# Substitutions in a nanobody designed against a Terricaulis transcriptional regulator

## Sequences and site

Target, the anaerobic benzoate catabolism transcriptional regulator from Terricaulis (possibly one domain of it): MAKDQKTDPRAASGADRHIGARIRALRLETGTSQEALAAAIGVSFQQVQKYEKGVNRVAASTLMEIARALGVGVEALYPRESKTGSREIWLDDPQAQDIGAVMGKLNAEGRRLLLQIARSLAADEKLRIKDRK

Starting binder, a 121-residue nanobody (VHH): QVQLVESGGGLVQAGGSLRLSCAASGFLDNILAMAWYRQAPGKEREWVAAILIFNGRTRYADSVKGRFTISRDNAKNTVYLQMNSLKPEDTAVYYCNVVQRGPNGIIYPYWGQGTQVTVSA

Co-folded model of the target and the binder:
Amino acid sequence: MAKDQKTDPRAASGADRHIGARIRALRLETGTSQEALAAAIGVSFQQVQKYEKGVNRVAASTLMEIARALGVGVEALYPRESKTGSREIWLDDPQAQDIGAVMGKLNAEGRRLLLQIARSLAADEKLRIKDRK
Amino acid sequence: QVQLVESGGGLVQAGGSLRLSCAASGFLDNILAMAWYRQAPGKEREWVAAILIFNGRTRYADSVKGRFTISRDNAKNTVYLQMNSLKPEDTAVYYCNVVQRGPNGIIYPYWGQGTQVTVSA
């Protein structure tokens, strides 16, 4: 039987350290103390310290509470895949939601044509969003 | 700003019950949580219980789980702590705490003046 599970949790702790670092970074952007964050999510001050150092895994429900307290979406607390960042902004946009509803009414050929039109619009430099922070 | 007034403290025999109340007034937008802390003589103030406003989640320190219940009356902006099966070690000044997110994103705590709970053997 493997005796290493207590001595080799580092694959899971790598993600936990990233999440903890994100919590700390976002908290510091607002000048919020660890004690104030702890009060906002109903845990001890020491528990917040452990979360930020990645020593304790944070339950998904607690991550949602932390995100709510910090005024961010829960996705800001997770490691980012580069391909997903810009997509999240569009999913919250009412116009993007309207386009999604239109696509829901189209068959596969209609969807391909819509994408072709959208890509043509996105290729026009005058119609592109300016790069932003 | 938020003002907090605690009430309901007093002297009670071990095994008895008390119910603490904390009424919040003032500018109450964006309150994130309401909580109870306590401080016994010669000790640091410790967290006891909290209720999160947006989802109603309650949490308790291990020393009070099963004996204390935090609840809230939305209409009155009042939080309660029902304390059952009281023990002498529960003797402390109990403080109400509210945390509010300000327009700049900073989380600000507010504290009441405290109410004494004394549990005799």

Residues are numbered sequentially along each chain, not by an antibody convention. All structures and outcomes here are computed, with no affinity measurements behind them.

The site spans two helical stretches of the target and adjoining loops. Target Ala36, Ala39, Ala40, Ile41 and Ala69 form a nonpolar surface, met by binder Leu32 and Ala33 (CDR1), Leu52 (CDR2), and Val99 and Ile107 (CDR3). Beside it, target Glu65 forms salt bridges with binder Arg57 and Arg59. Each variant carries one substitution in the baseline, the best design so far.

## G105H

The G105H form of the binder is predicted to grip the target about as tightly as the starting design. Gly105, in CDR3, only grazes target Thr30 and Thr32, whereas histidine rests against target Gly71. The new contact brings no evident advantage, and glycine stays.

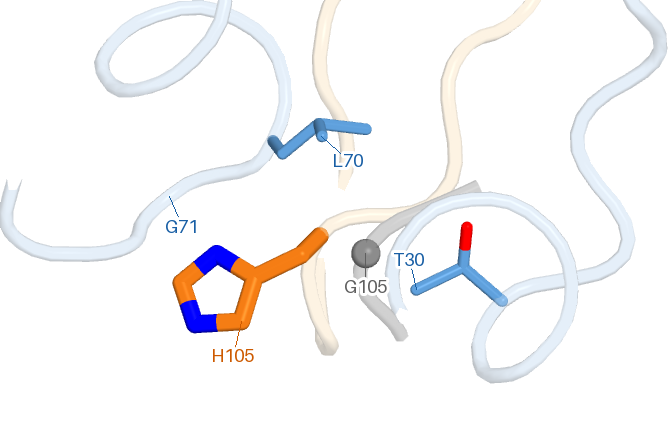
G105H near target Thr30, Leu70 and Gly71, with the old side chain gray, the new one orange and target residues blue. Each close-up shows one of several predicted models, with close polar atoms joined by dashes; the text goes by what most predictions agree on, which may be fewer bonds.

## R101K

In the R101K variant, the modelled interaction with the target is preserved. Arg101, in CDR3, hydrogen-bonds to the backbone of target Arg68 and Ala69, while lysine retains only the bond to Ala69. Its amino group seems an adequate replacement as a donor, but the baseline keeps arginine.

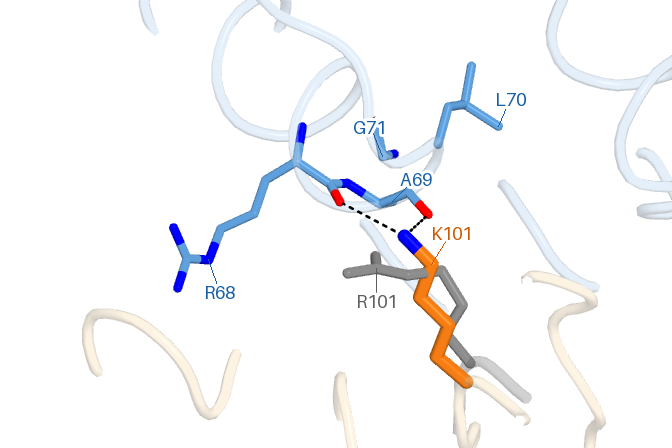
R101K beside target Arg68, Ala69, Leu70 and Gly71.

## P109Q

For P109Q, the prediction is improved binding. Pro109, in CDR3, has no persistent contact with the target, but glutamine lies against target Ala39. The longer, more flexible side chain plausibly reaches a part of the helix that the proline ring cannot. P109Q is carried forward.

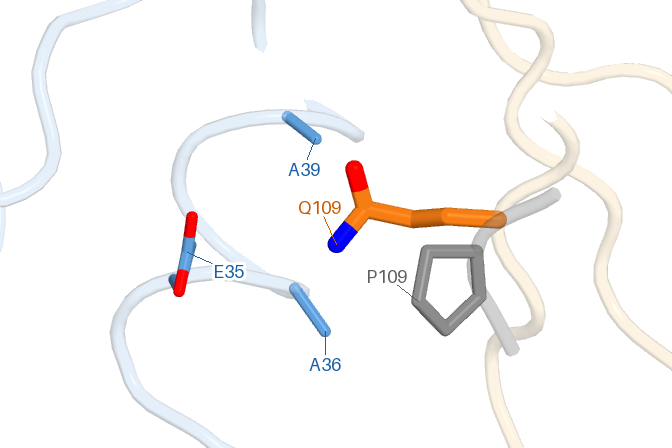
P109Q with target Glu35, Ala36 and Ala39.

## L52Q

L52Q amounts to a loss for predicted binding. Leu52, in CDR2, sits against target Ile41 and Glu65. Glutamine keeps these contacts and adds a hydrogen bond to the backbone of target Ala40. That bond may not repay the cost of removing a polar amide from water and placing it on a largely nonpolar surface. Leucine is retained.

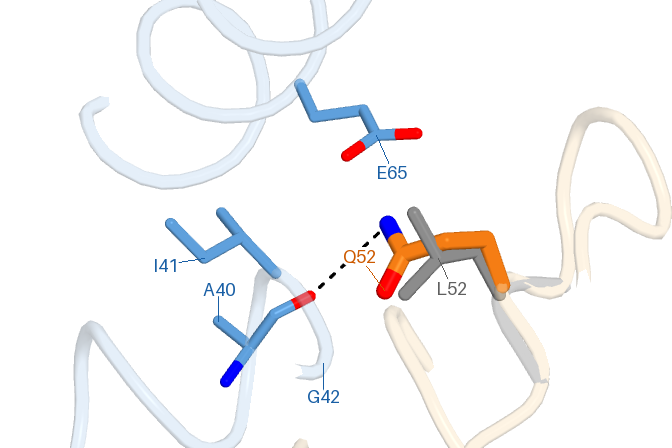
L52Q among target Ala40, Ile41, Gly42 and Glu65.

## L52I

The L52I variant is expected to bind about as well as the baseline. Isoleucine meets target Ile41 and Glu65 as leucine does, and nearby binder Phe54 gains a contact with target Met64. Together with L52Q, this suggests that nonpolar character matters more here than branching. The baseline is unchanged.

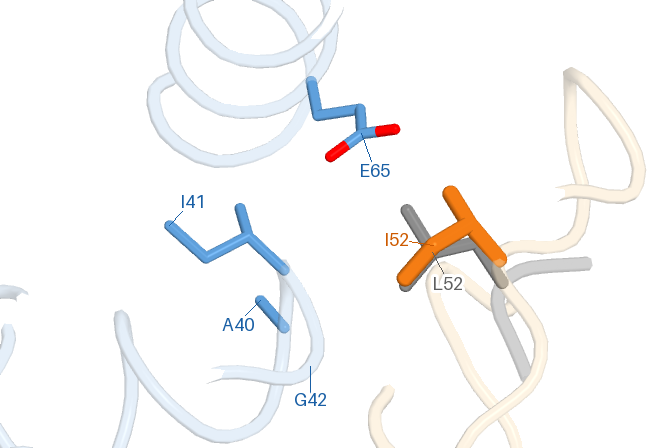
L52I with target Ala40, Ile41, Gly42 and Glu65.

## L32R

The L32R form is predicted to hold the target less tightly. In the baseline, Leu32 of CDR1 rests on target Ala69. Arginine gives up that contact and brings a positive charge close to target Arg68, while binder Ala33 loses its contact with target Ala40. Repulsion and lost packing probably both contribute, and the substitution is dropped.

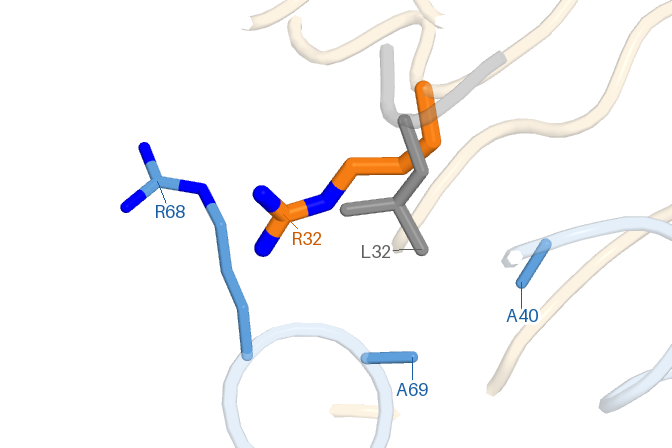
L32R near target Ala40, Arg68 and Ala69.

## I106R

In the I106R variant, the computed interaction is strengthened. Ile106, in CDR3, only brushes target Thr30. Arginine lies along target Thr30 and Gly31 and hydrogen-bonds to the Gly31 backbone. In addition, binder Ile107 regains a backbone hydrogen bond to target Thr32 seen in the starting design, and binder Gln109 reaches target Ala36. Loops often leave backbone carbonyls exposed, so a long donor side chain may anchor this stretch of CDR3. I106R joins P109Q in the baseline.

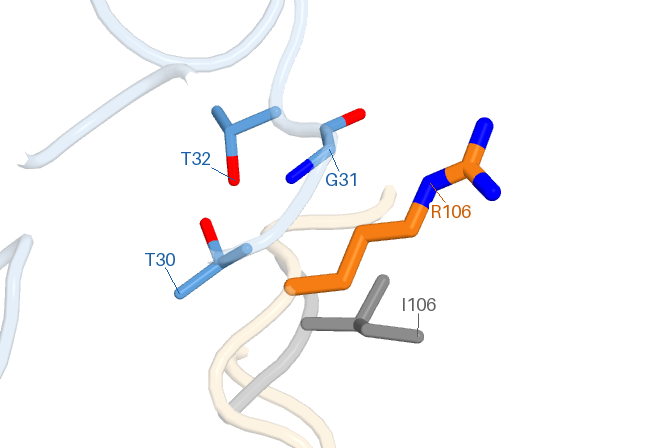
I106R beside target Thr30, Gly31 and Thr32.

## N104K

The prediction for N104K is essentially unaltered binding. At this CDR3 position, asparagine and lysine both scarcely reach target Thr30, so the added charge has no apparent partner. Binder Arg106 loses its packing against Thr30 at no clear cost. Asparagine stays.

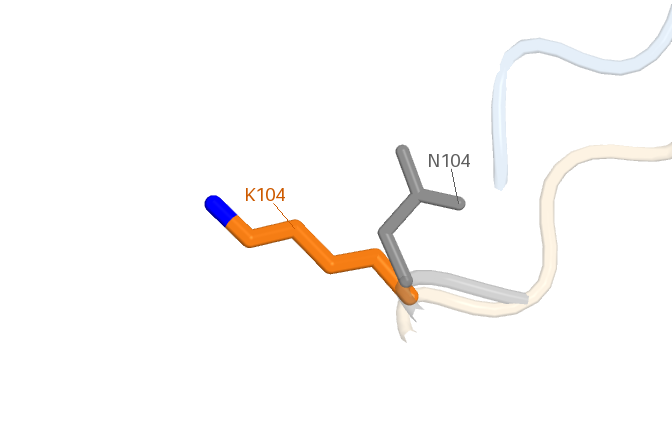
N104K, with no target residue close enough to be drawn.

## L52I with P109Q and I106R

Repeated on the present baseline, L52I is neutral for predicted binding. Isoleucine again preserves the contacts with target Ile41 and Glu65. Binder Arg101 loses its hydrogen bond to the backbone of target Ala69, and binder Arg106 its contact with target Thr30, but these losses appear tolerable. Leu52 remains.

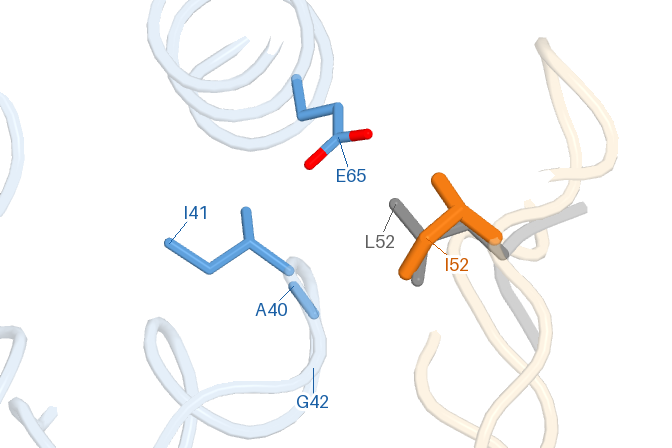
L52I in this background, with target Ala40, Ile41, Gly42 and Glu65.

## L32F

The L32F variant is expected to bind less avidly than the baseline. Phenylalanine keeps leucine's contacts with target Ala40 and Ala69 and adds target Arg68. Binder Trp47 and Ala50 also gain contacts with target Val43 and Gly42, respectively. However, binder Ala33 parts from target Ala40, and binder Arg106 no longer packs against target Thr30 and Gly31.

Both L32R and L32F cost Ala33 its contact, which suggests that a side chain larger than leucine disturbs the close fit of its neighbor. Leucine is kept.

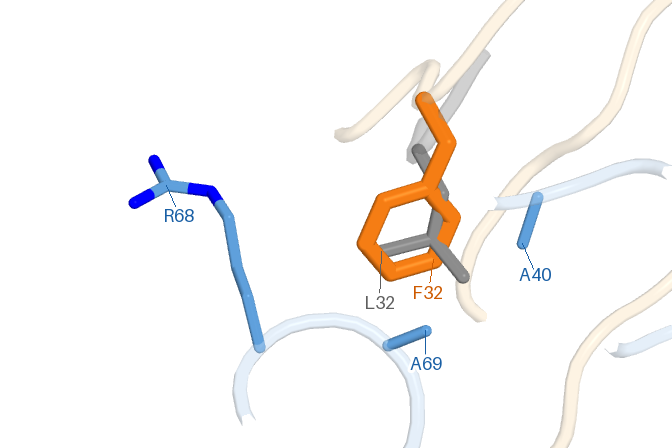
L32F with target Ala40, Arg68 and Ala69.

## N55R

As modelled, the N55R form grips the target about as tightly as the baseline. Asn55, in CDR2, hydrogen-bonds to target Glu65, whereas arginine merely skims target Met64. Binder Arg59 shifts a hydrogen bond from the backbone of target Ile41 to that of Gly42. The asparagine bond may be dispensable because Glu65 has other partners in CDR2. The substitution is not adopted.

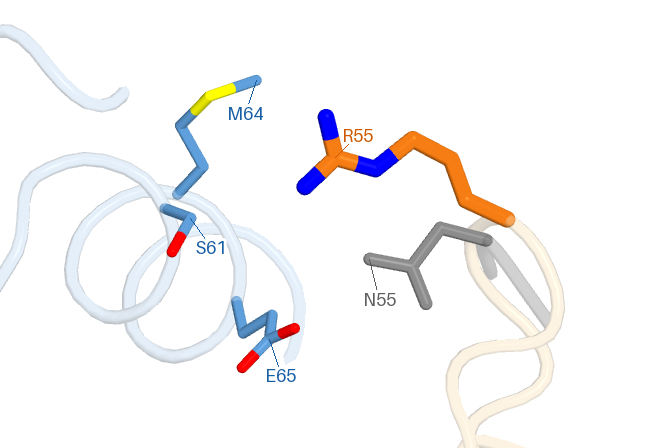
N55R near target Ser61, Met64 and Glu65.

## N104F

In the N104F variant, the predicted interaction is maintained. Phenylalanine, like asparagine, makes only glancing contact with target Thr30. Since neither a charge nor an aromatic ring makes a clear difference, binder position 104 probably lies outside the working interface. The baseline stands.

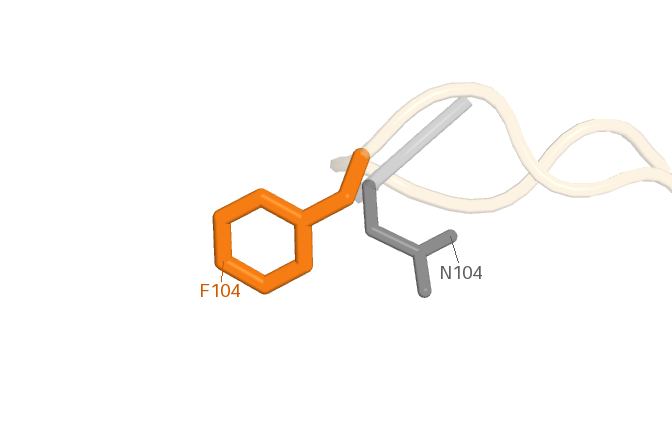
N104F, with no target residue near enough to be shown.

## I107H

For I107H, the prediction is severely impaired binding. Ile107, in CDR3, packs against target Thr32, Ala36, Ala40 and Ala69, and its backbone hydrogen-bonds to Thr32. Histidine still touches and hydrogen-bonds to Thr32 and bonds to the Ala69 backbone, but the packing on the alanines disappears. Binder Arg101 and Arg106 lose their backbone partners, target Ala69 and Gly31 respectively, and Arg106 also leaves target Thr30.

Isoleucine seems to act as a hydrophobic plug between the helices, a role that a flat, polar ring fills poorly. It is retained.

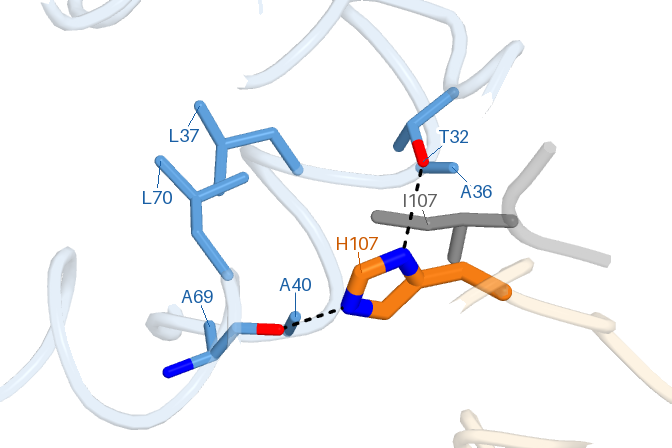
I107H among target Thr32, Ala36, Leu37, Ala40, Ala69 and Leu70.

## F54M

F54M makes little difference to computed binding. In the baseline, Phe54 of CDR2 leans on target Arg68, and methionine touches both Arg68 and target Glu65. Meanwhile, binder Arg101 approaches the like charge of Arg68, and binder Gln109 loses target Ala36. These changes may offset one another, and an aromatic ring does not appear essential. Phenylalanine stays.

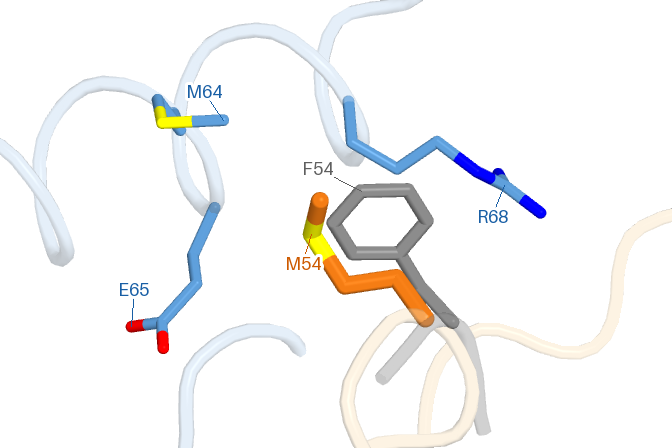
F54M beside target Met64, Glu65 and Arg68.

## R106Y

The R106Y variant is expected to bind far less avidly than the baseline. Tyrosine keeps the contact with target Thr30 but loses arginine's packing and hydrogen bond at target Gly31. Binder Ile107 loses its backbone bond to target Thr32, and both it and binder Leu32 separate from target Ala40. Contacts gained by binder Trp47 and Ala50 with target Val43 and Gly42 do not compensate. The rigid ring may fail to anchor CDR3 and also unsettle the neighboring nonpolar contacts. Arginine is kept.

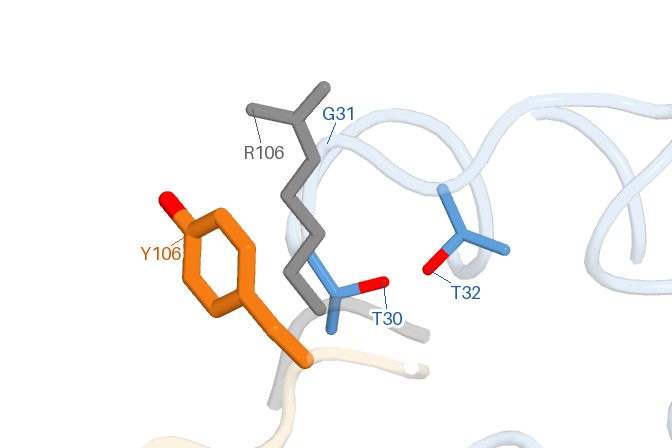
R106Y with target Thr30, Gly31 and Thr32.

## V99A

The V99A form is predicted to grip the target more tightly. At this CDR3 position, alanine contacts target Ala39 and Ala40 just as valine does. Binder Trp47, in the framework, gains contact with target Val43, and binder Ala50 with target Gly42. The smaller side chain may let the surfaces settle together. The same gains accompany L32F and R106Y, however, so they do not alone explain the result, although here they come without losses. V99A is carried forward.

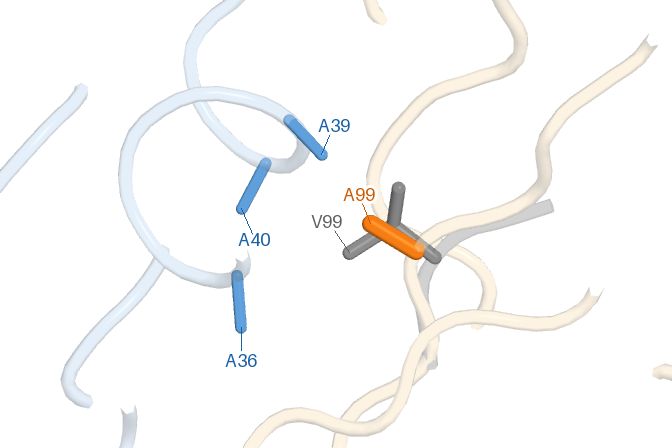
V99A facing target Ala36, Ala39 and Ala40.

## P109Q, I106R and V99A combined

The best design overall carries P109Q, I106R and V99A. It is predicted to bind far better than the starting nanobody, and its interface is modelled with confidence.

Final binder: QVQLVESGGGLVQAGGSLRLSCAASGFLDNILAMAWYRQAPGKEREWVAAILIFNGRTRYADSVKGRFTISRDNAKNTVYLQMNSLKPEDTAVYYCNVAQRGPNGRIYQYWGQGTQVTVSA

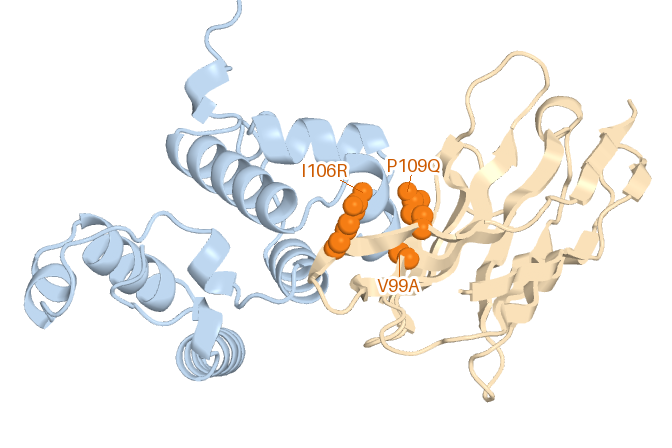
The whole final complex, with the target pale blue, the binder pale orange and the side chains changed by V99A, I106R and P109Q as orange spheres.

## What this target wants from a binder

The predictions favor closely fitted aliphatic side chains over the target's alanine-rich surface. On the binder, that means isoleucine at 107, leucine at 32, leucine or isoleucine at 52, and alanine in preference to valine at 99.

Around this center, they favor long polar side chains: arginine at binder position 106 to bond with the backbone of target Gly31, arginine or lysine at 101 facing the backbone of target Ala69, and glutamine at 109 against target Ala36 and Ala39. Binder Arg57 and Arg59 pair with target Glu65 in both the starting and final designs, though no variant tests their contribution. Binder positions 54, 55, 104 and 105 tolerate the substitutions tried, without predicted gain.

The predictions disfavor polar replacements at binder positions 52 and 107, even when these form new hydrogen bonds. They also argue against extra bulk or positive charge at binder position 32, next to target Arg68, and against tyrosine at binder position 106.